# Fitting a nanobody to the strand and loop surface of UPF0125 protein PO78_655

The chemical problem at this site on the UPF0125 protein PO78_655 is that greasy and polar groups sit side by side. A binder has to cover aromatic and aliphatic surface while leaving the neighbouring charges and backbone groups either paired or in water.

Target sequence: MKISVSYAHPDKPAWMRLEVDEGCTLRAAIERSGILGRYEDIDLERNKVGIFGKIKALDTVLAEGDRVEIYQPIVIDPKTAPRRKRTGGDGAAEAEGPGGG

Starting nanobody (VHH): EVQLVESGGGLVQPGGSLTLSCAASGFTFSDYPMAWYRQAPGKKRELVAGLMDDGITLFMDSVKGRFTISRDNAKNSVYLQMNSLRAEDTAVYYCARLVPFDESGTFEPDSWGQGTLVTVSS

The predicted pose of the binder on its target:
Amino acid sequence: MKISVSYAHPDKPAWMRLEVDEGCTLRAAIERSGILGRYEDIDLERNKVGIFGKIKALDTVLAEGDRVEIYQPIVIDPKTAPRRKRTGGDGAAEAEGPGGG
Amino acid sequence: EVQLVESGGGLVQPGGSLTLSCAASGFTFSDYPMAWYRQAPGKKRELVAGLMDDGITLFMDSVKGRFTISRDNAKNSVYLQMNSLRAEDTAVYYCARLVPFDESGTFEPDSWGQGTLVTVSS
């Protein structure tokens, strides 16, 4: 069956046509397209994926003519978790060793 | 000679809508994917939306659901419908023709229009 895989990279968009067997999953299509080797910024643990603009799970089974889309990664902003900062006396922080001393 | 001429830019309030048009000449329009790019002040030019030769569309995440892209091969024109506009959409918008970058399905712009300014401000 014929499907496509696309990625709206800001500089060089990707749009790849491929034929896959019936029962092919979204993940398998992305891996078979070779797009992961061309775009090092794509990581299926971070990037959401979808079909016709709707987010789908990687194990979704594709249908004839499906347009697989890879979206930009979700960036989690830790803006609300203030970390207490300790101002060190000098730059030799290596001396903090567990030996106490 | 490839020519791309954008029009339809202007000043609009947040939440408003605009339709950008790009008139193409000097090539067989229906043979090429087309795209809209934009450049905000102090930023690099970036893809907004693309329309492949078989009708597949691409959108950057921040405009998905708000923008649509279409073409009319009889008029050699590509359009960007922009809805629910935000201040961050302020930029010069460029029409581009896409060509294969390599044989794997990666594309790049090879021709640009002069740009049309869209300003979104309250």

On the target, a strand carrying W15, M16 and R17 follows a loop that includes D11, K12 and P13, with R38 on a nearby helix. Numbering is sequential along each chain, with no antibody scheme applied.

All structures and binding effects here are computed, and none has been measured. Each variant is built on the working design, meaning the best so far. At first that is the starting nanobody, which has no reliably predicted binding mode.

## 1. S104I

Predicted binding to the target improves after S104I. The complex now has a defined arrangement, with this CDR3 isoleucine lying against target M16, G34 and R38. Serine is small and polar, whereas isoleucine can plausibly cover the methionine and the hydrocarbon stretch of the arginine. S104I enters the working design.

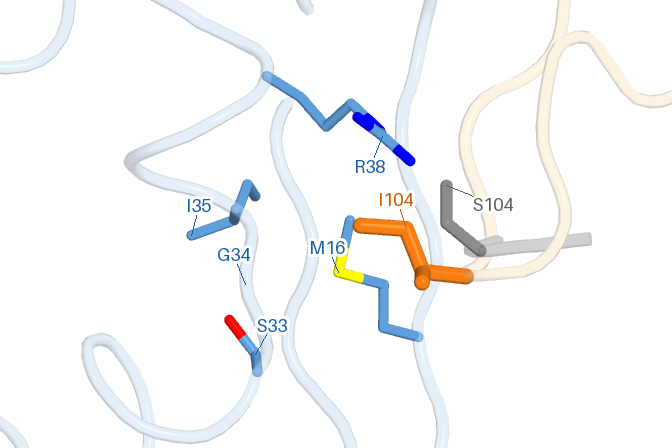
S104I beside target M16, S33, G34, I35 and R38, with the old side chain gray, the new one orange and target residues blue. These views use one predicted model apiece and draw its polar contacts as dashes; only those that persist from model to model count as bonds in the text.

## 2. G105M

Against the working design, the G105M variant loses heavily on predicted affinity. G105 in CDR3 makes a main-chain hydrogen bond with the backbone of target W15, and with methionine no dependable complex emerges. Such a close approach of two backbones probably leaves little room for a side chain, so glycine stays.

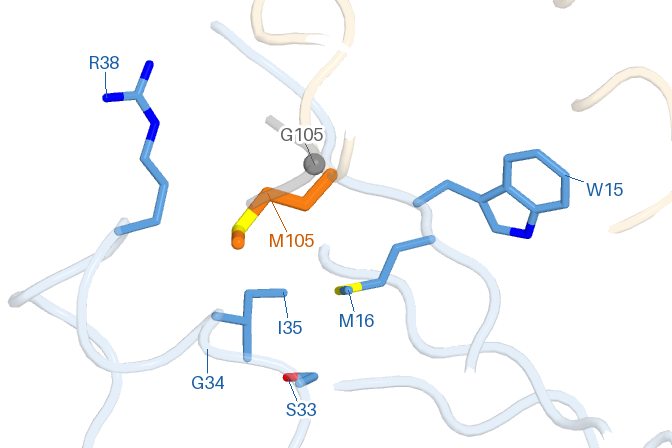
G105M with target W15, M16 and the region from S33 to R38.

## 3. L58V

If L58V is made, binding is expected to be poorer. In CDR2, L58 grazes target S6, Y7, A8, P13 and A14, while valine brushes only S6, A8 and P13. Binder I104 also loses its contact with target G34. The shorter reach may loosen the fit in this background, and leucine is retained.

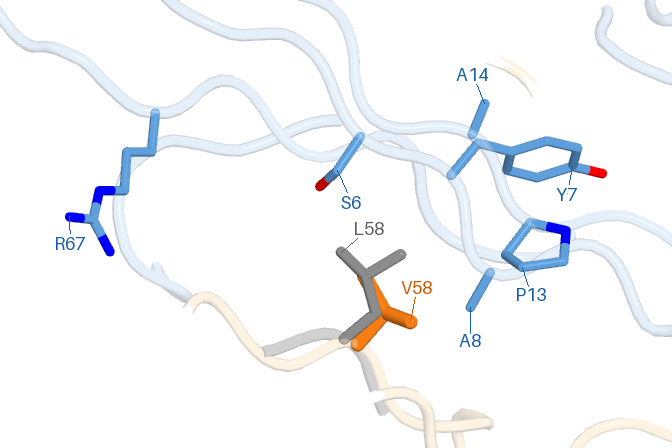
L58V near target S6, Y7, A8, P13, A14 and R67.

## 4. F107L

With F107L, the binder is predicted to hold the target far less firmly. F107 in CDR3 pairs its backbone with that of target P13, and the leucine variant cannot be placed reliably. Leucine has the same backbone groups, so that bond alone does not explain the loss, though the ring may help position the loop. F107 stays.

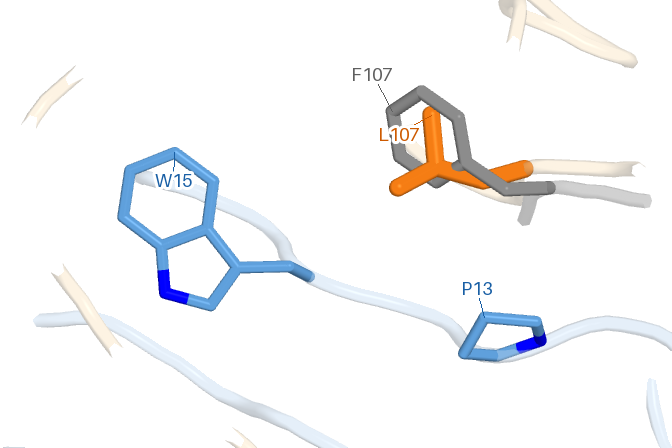
F107L next to target P13 and W15.

## 5. P109H

If P109H is introduced, modelled binding weakens. Both residues only skim target D11 from this CDR3 position, but binder I104 again loses touch with target G34. Proline restricts backbone motion, so it may help by shaping the loop. The substitution is dropped.

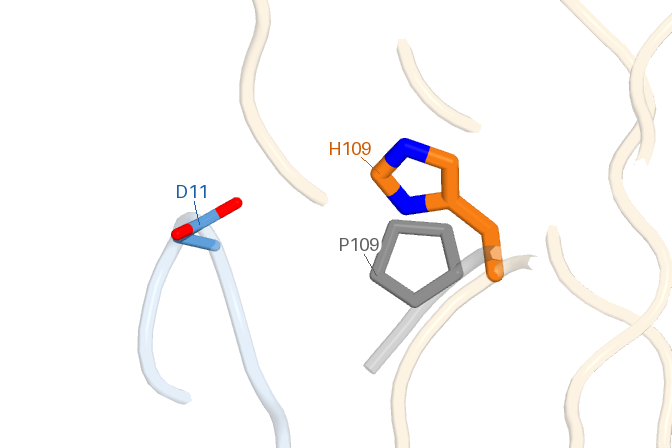
P109H alongside target D11.

## 6. L58Q

Computed binding is sharply reduced after L58Q. The leucine's light contacts around target A8 and P13 give way to a complex with no settled orientation. Glutamine fares worse than valine did, which suggests that a polar amide is more costly on this patch than a shorter hydrocarbon. The working design still carries only S104I.

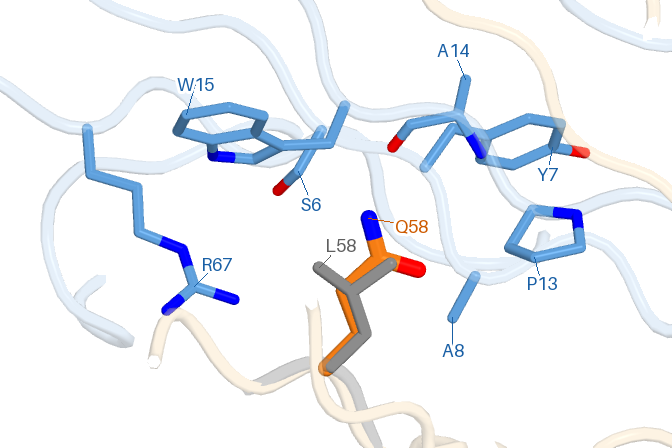
L58Q, laid onto the earlier design's pose, among target S6, Y7, A8, P13, A14, W15 and R67.

## 7. M52N

The M52N variant beats the working design on predicted affinity. This CDR2 position rests against target W15 with either residue, and the gains appear elsewhere. Binder P33 now meets target W15, binder L47 meets target H9, and the backbone of binder I56 hydrogen-bonds to target W15.

A reasonable inference is that the long methionine crowds the tryptophan, and that the compact asparagine lets its neighbours close in. M52N is carried forward with S104I.

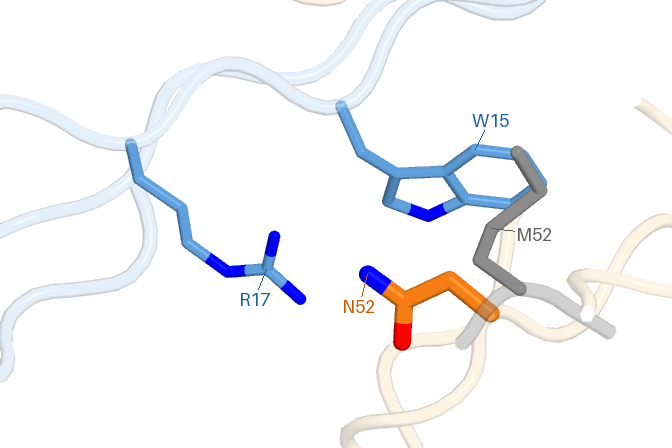
M52N beside target W15 and R17.

## 8. L58V and F101I

If L58V and F101I are made together, binding is expected to be better. Binder L58 by now contacts target S6, Y7, A8, P13 and W15, of which valine keeps A8 and W15. In CDR3, F101 leans on target K12, which isoleucine only grazes.

Binder E108 gains a salt bridge to that lysine, and framework Y37 gains contact with target D11. Meanwhile, binder L47 leaves target H9, and binder M60 leaves target A8 and H9.

Removing the phenyl ring may free the lysine to pair with the glutamate. Still, F101I is never tried alone, and the earlier loss with L58V predates M52N, so neither can take sole credit. Both join the working design.

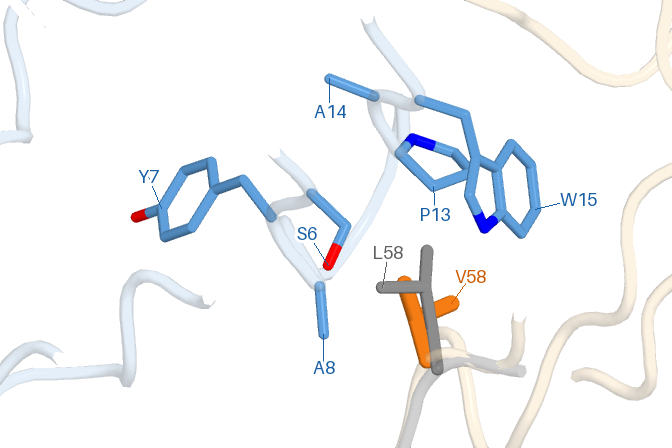
L58V, with the old binder laid onto the new pose, near target S6, Y7, A8, P13, A14 and W15.

## 9. I56Y and G105V

With I56Y and G105V, the modelled grip on the target is much weaker. I56 in CDR2 touches target W15 and R67, and both I56 and G105 hydrogen-bond to W15 through their backbones. The variant has no convincing docked structure. The result fits a need for glycine at 105, although the bulky tyrosine could also contribute. Neither is kept.

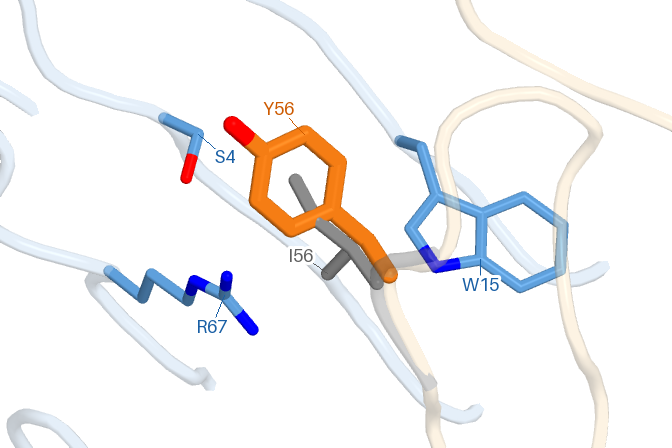
I56Y with target S4, W15 and R67.

## 10. F107L in the updated background

If F107L is introduced into the current working design, predicted binding falls steeply. F107 now lies against target W15 as well as bonding to the backbone of target P13, and leucine again leaves the binding mode unresolved. Losses in two backgrounds suggest that the flat aromatic ring supplies something hydrophobicity alone does not. F107 remains.

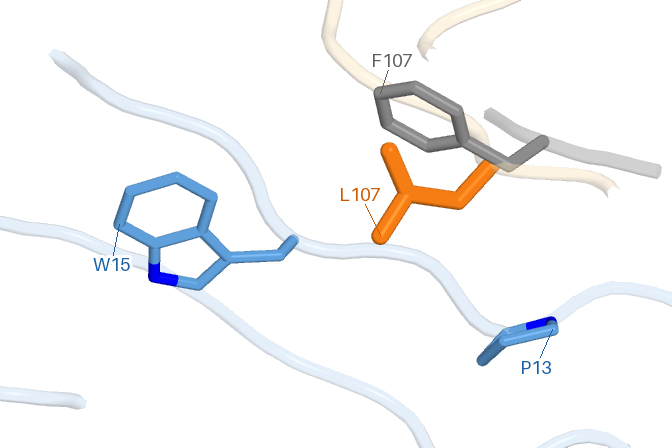
F107L in the updated background, beside target P13 and W15.

## 11. L98Y and I104V

Predicted binding is greatly reduced after L98Y and I104V. In CDR3, L98 contacts target W15 and I104 covers target M16, G34 and R38, but the variant yields no trustworthy complex. Tyrosine may crowd the tryptophan, or valine may underfill its patch. The effects cannot be separated, and both substitutions are dropped.

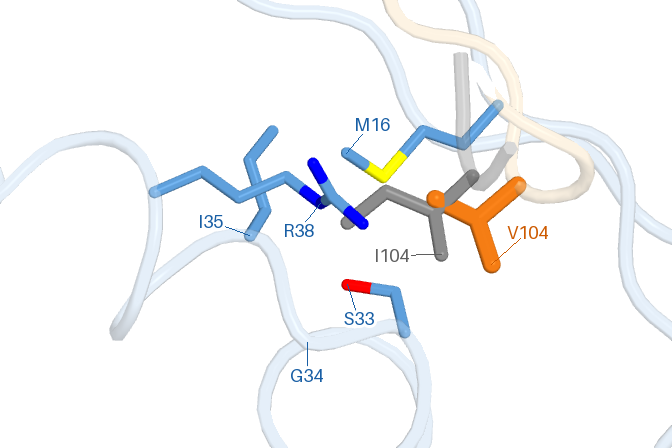
I104V facing target M16, S33, G34, I35 and R38.

## 12. G50L and I104M

Against the working design, the G50L and I104M variant loses badly on computed affinity. G50 in CDR2 sits just within reach of target W15, while I104 occupies the patch by target M16. With both replaced, the binder's placement becomes uncertain. Leucine may take space the tryptophan needs, and flexible methionine may fit less snugly than isoleucine. Neither is carried forward.

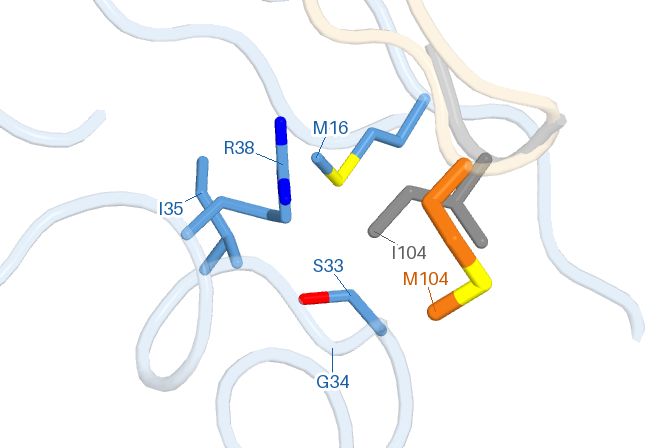
I104M, laid onto the earlier design's pose, by target M16, S33, G34, I35 and R38.

## 13. G50M and D54I

If G50M and D54I are made, binding is expected to be far poorer. Binder position 50 trades its faint contact with target W15 for packing against P13, and binder P33 and N52 both lose the tryptophan. In CDR2, I54 merely brushes target R17 where D54 formed a salt bridge, and the bridge from neighbouring D53 goes too.

New contacts from binder L47, T57 and D61 to target P13, R67 and Y71, respectively, do not compensate. The interface appears to shift, perhaps through both added bulk and lost charge. The working design is unchanged.

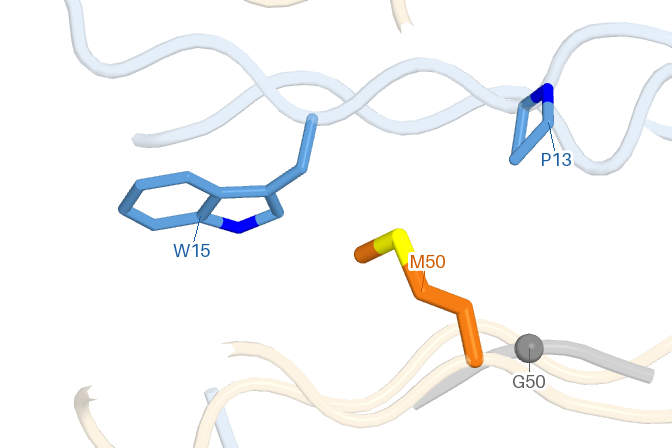
G50M near target P13 and W15.

## 14. E103D

With E103D, the binder is predicted to hold the target about as firmly. Neither acid makes a lasting target contact from this CDR3 position, so shortening the side chain while keeping its charge plausibly matters little. E103 is retained.

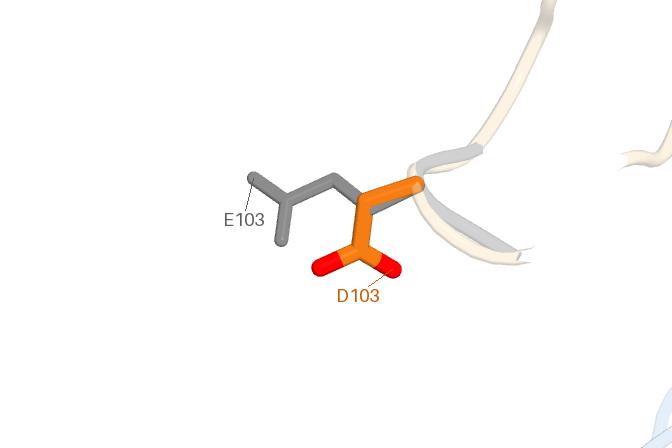
E103D, with no target residue close enough to be drawn.

## 15. N52P and I104P

If N52P and I104P are introduced, modelled binding weakens drastically. Binder N52 contacts target W15 and binder I104 contacts target M16, G34 and R38, whereas the double proline variant finds no clear position. Proline removes a backbone NH and limits torsion angles, so either substitution could distort its loop. Both are dropped.

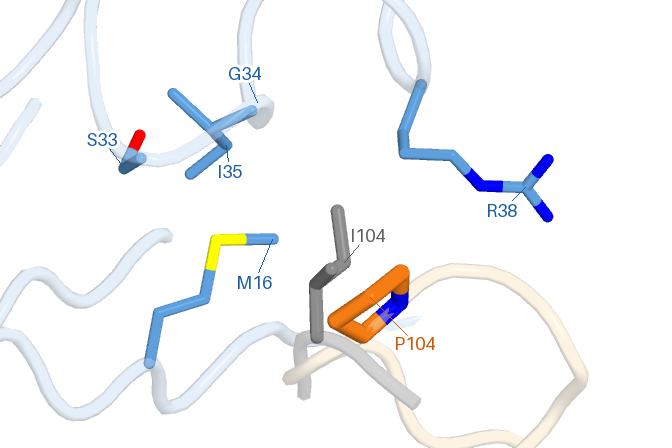
I104P, laid onto the earlier design's pose, with target M16, S33, G34, I35 and R38.

## 16. P33V and I56E

Computed binding is much reduced after P33V and I56E. In CDR1, valine keeps the proline's contact with target W15. Binder E56 forms a salt bridge with target R17, replacing the isoleucine's packing on W15 and R67 and its backbone hydrogen bond. Binder L98 also loses target W15, while binder L47 gains target P13.

The new charge pair apparently cannot repay the poorer enclosure of the tryptophan, though neither substitution is isolated. Neither is kept.

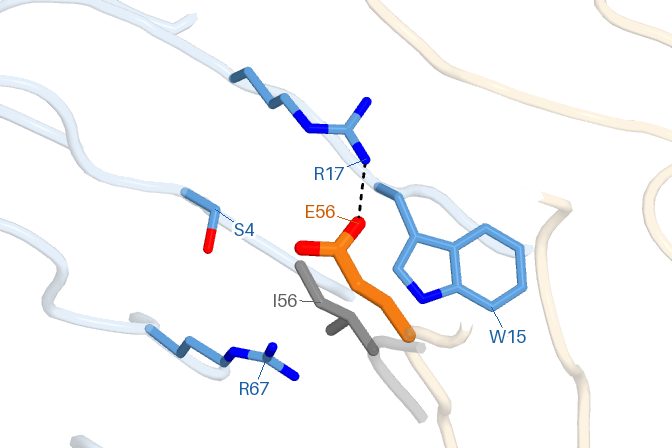
I56E among target S4, W15, R17 and R67.

## The overall best design

The best design carries M52N, L58V, F101I and S104I. It ranks far above the start in predicted binding, and its interface is modelled with confidence.

Final sequence: EVQLVESGGGLVQPGGSLTLSCAASGFTFSDYPMAWYRQAPGKKRELVAGLNDDGITVFMDSVKGRFTISRDNAKNSVYLQMNSLRAEDTAVYYCARLVPIDEIGTFEPDSWGQGTLVTVSS

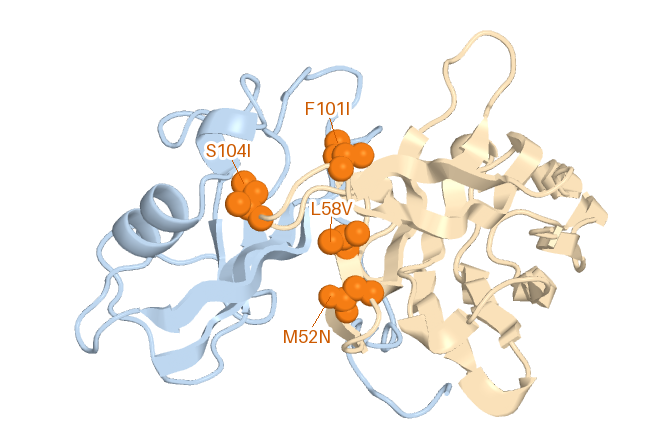
The final complex, with the target pale blue, the binder pale orange and the side chains that differ from the start as orange spheres.

## What this target wants from a binder

The predictions favor a close enclosure of target W15, built from binder P33, N52, I56, V58, L98 and F107. They prefer compact asparagine to methionine at 52, an aliphatic residue at 58 and the aromatic ring at 107. Glycine at 50 and aliphatic residues at 56 and 98 also look preferable, though that evidence comes from paired substitutions.

In CDR3, the models favor backbone pairing from G105 and F107 to target W15 and P13, with hydrophobic I104 covering target M16, G34 and R38. Around this core, binder acids meet target bases: D53 and D54 pair with R17, D102 with R38, and E108 with K12. Framework Y37 and L47 add hydrogen bonds to the target backbone at D11 and P10.

The predictions argue against a bulky side chain at binder position 105, a polar amide at 58, and replacing F107 with leucine or P109 with histidine. More tentatively, they disfavor crowding the target tryptophan, putting prolines at binder positions 52 and 104, removing an acid that faces target R17, or trading core packing for another salt bridge.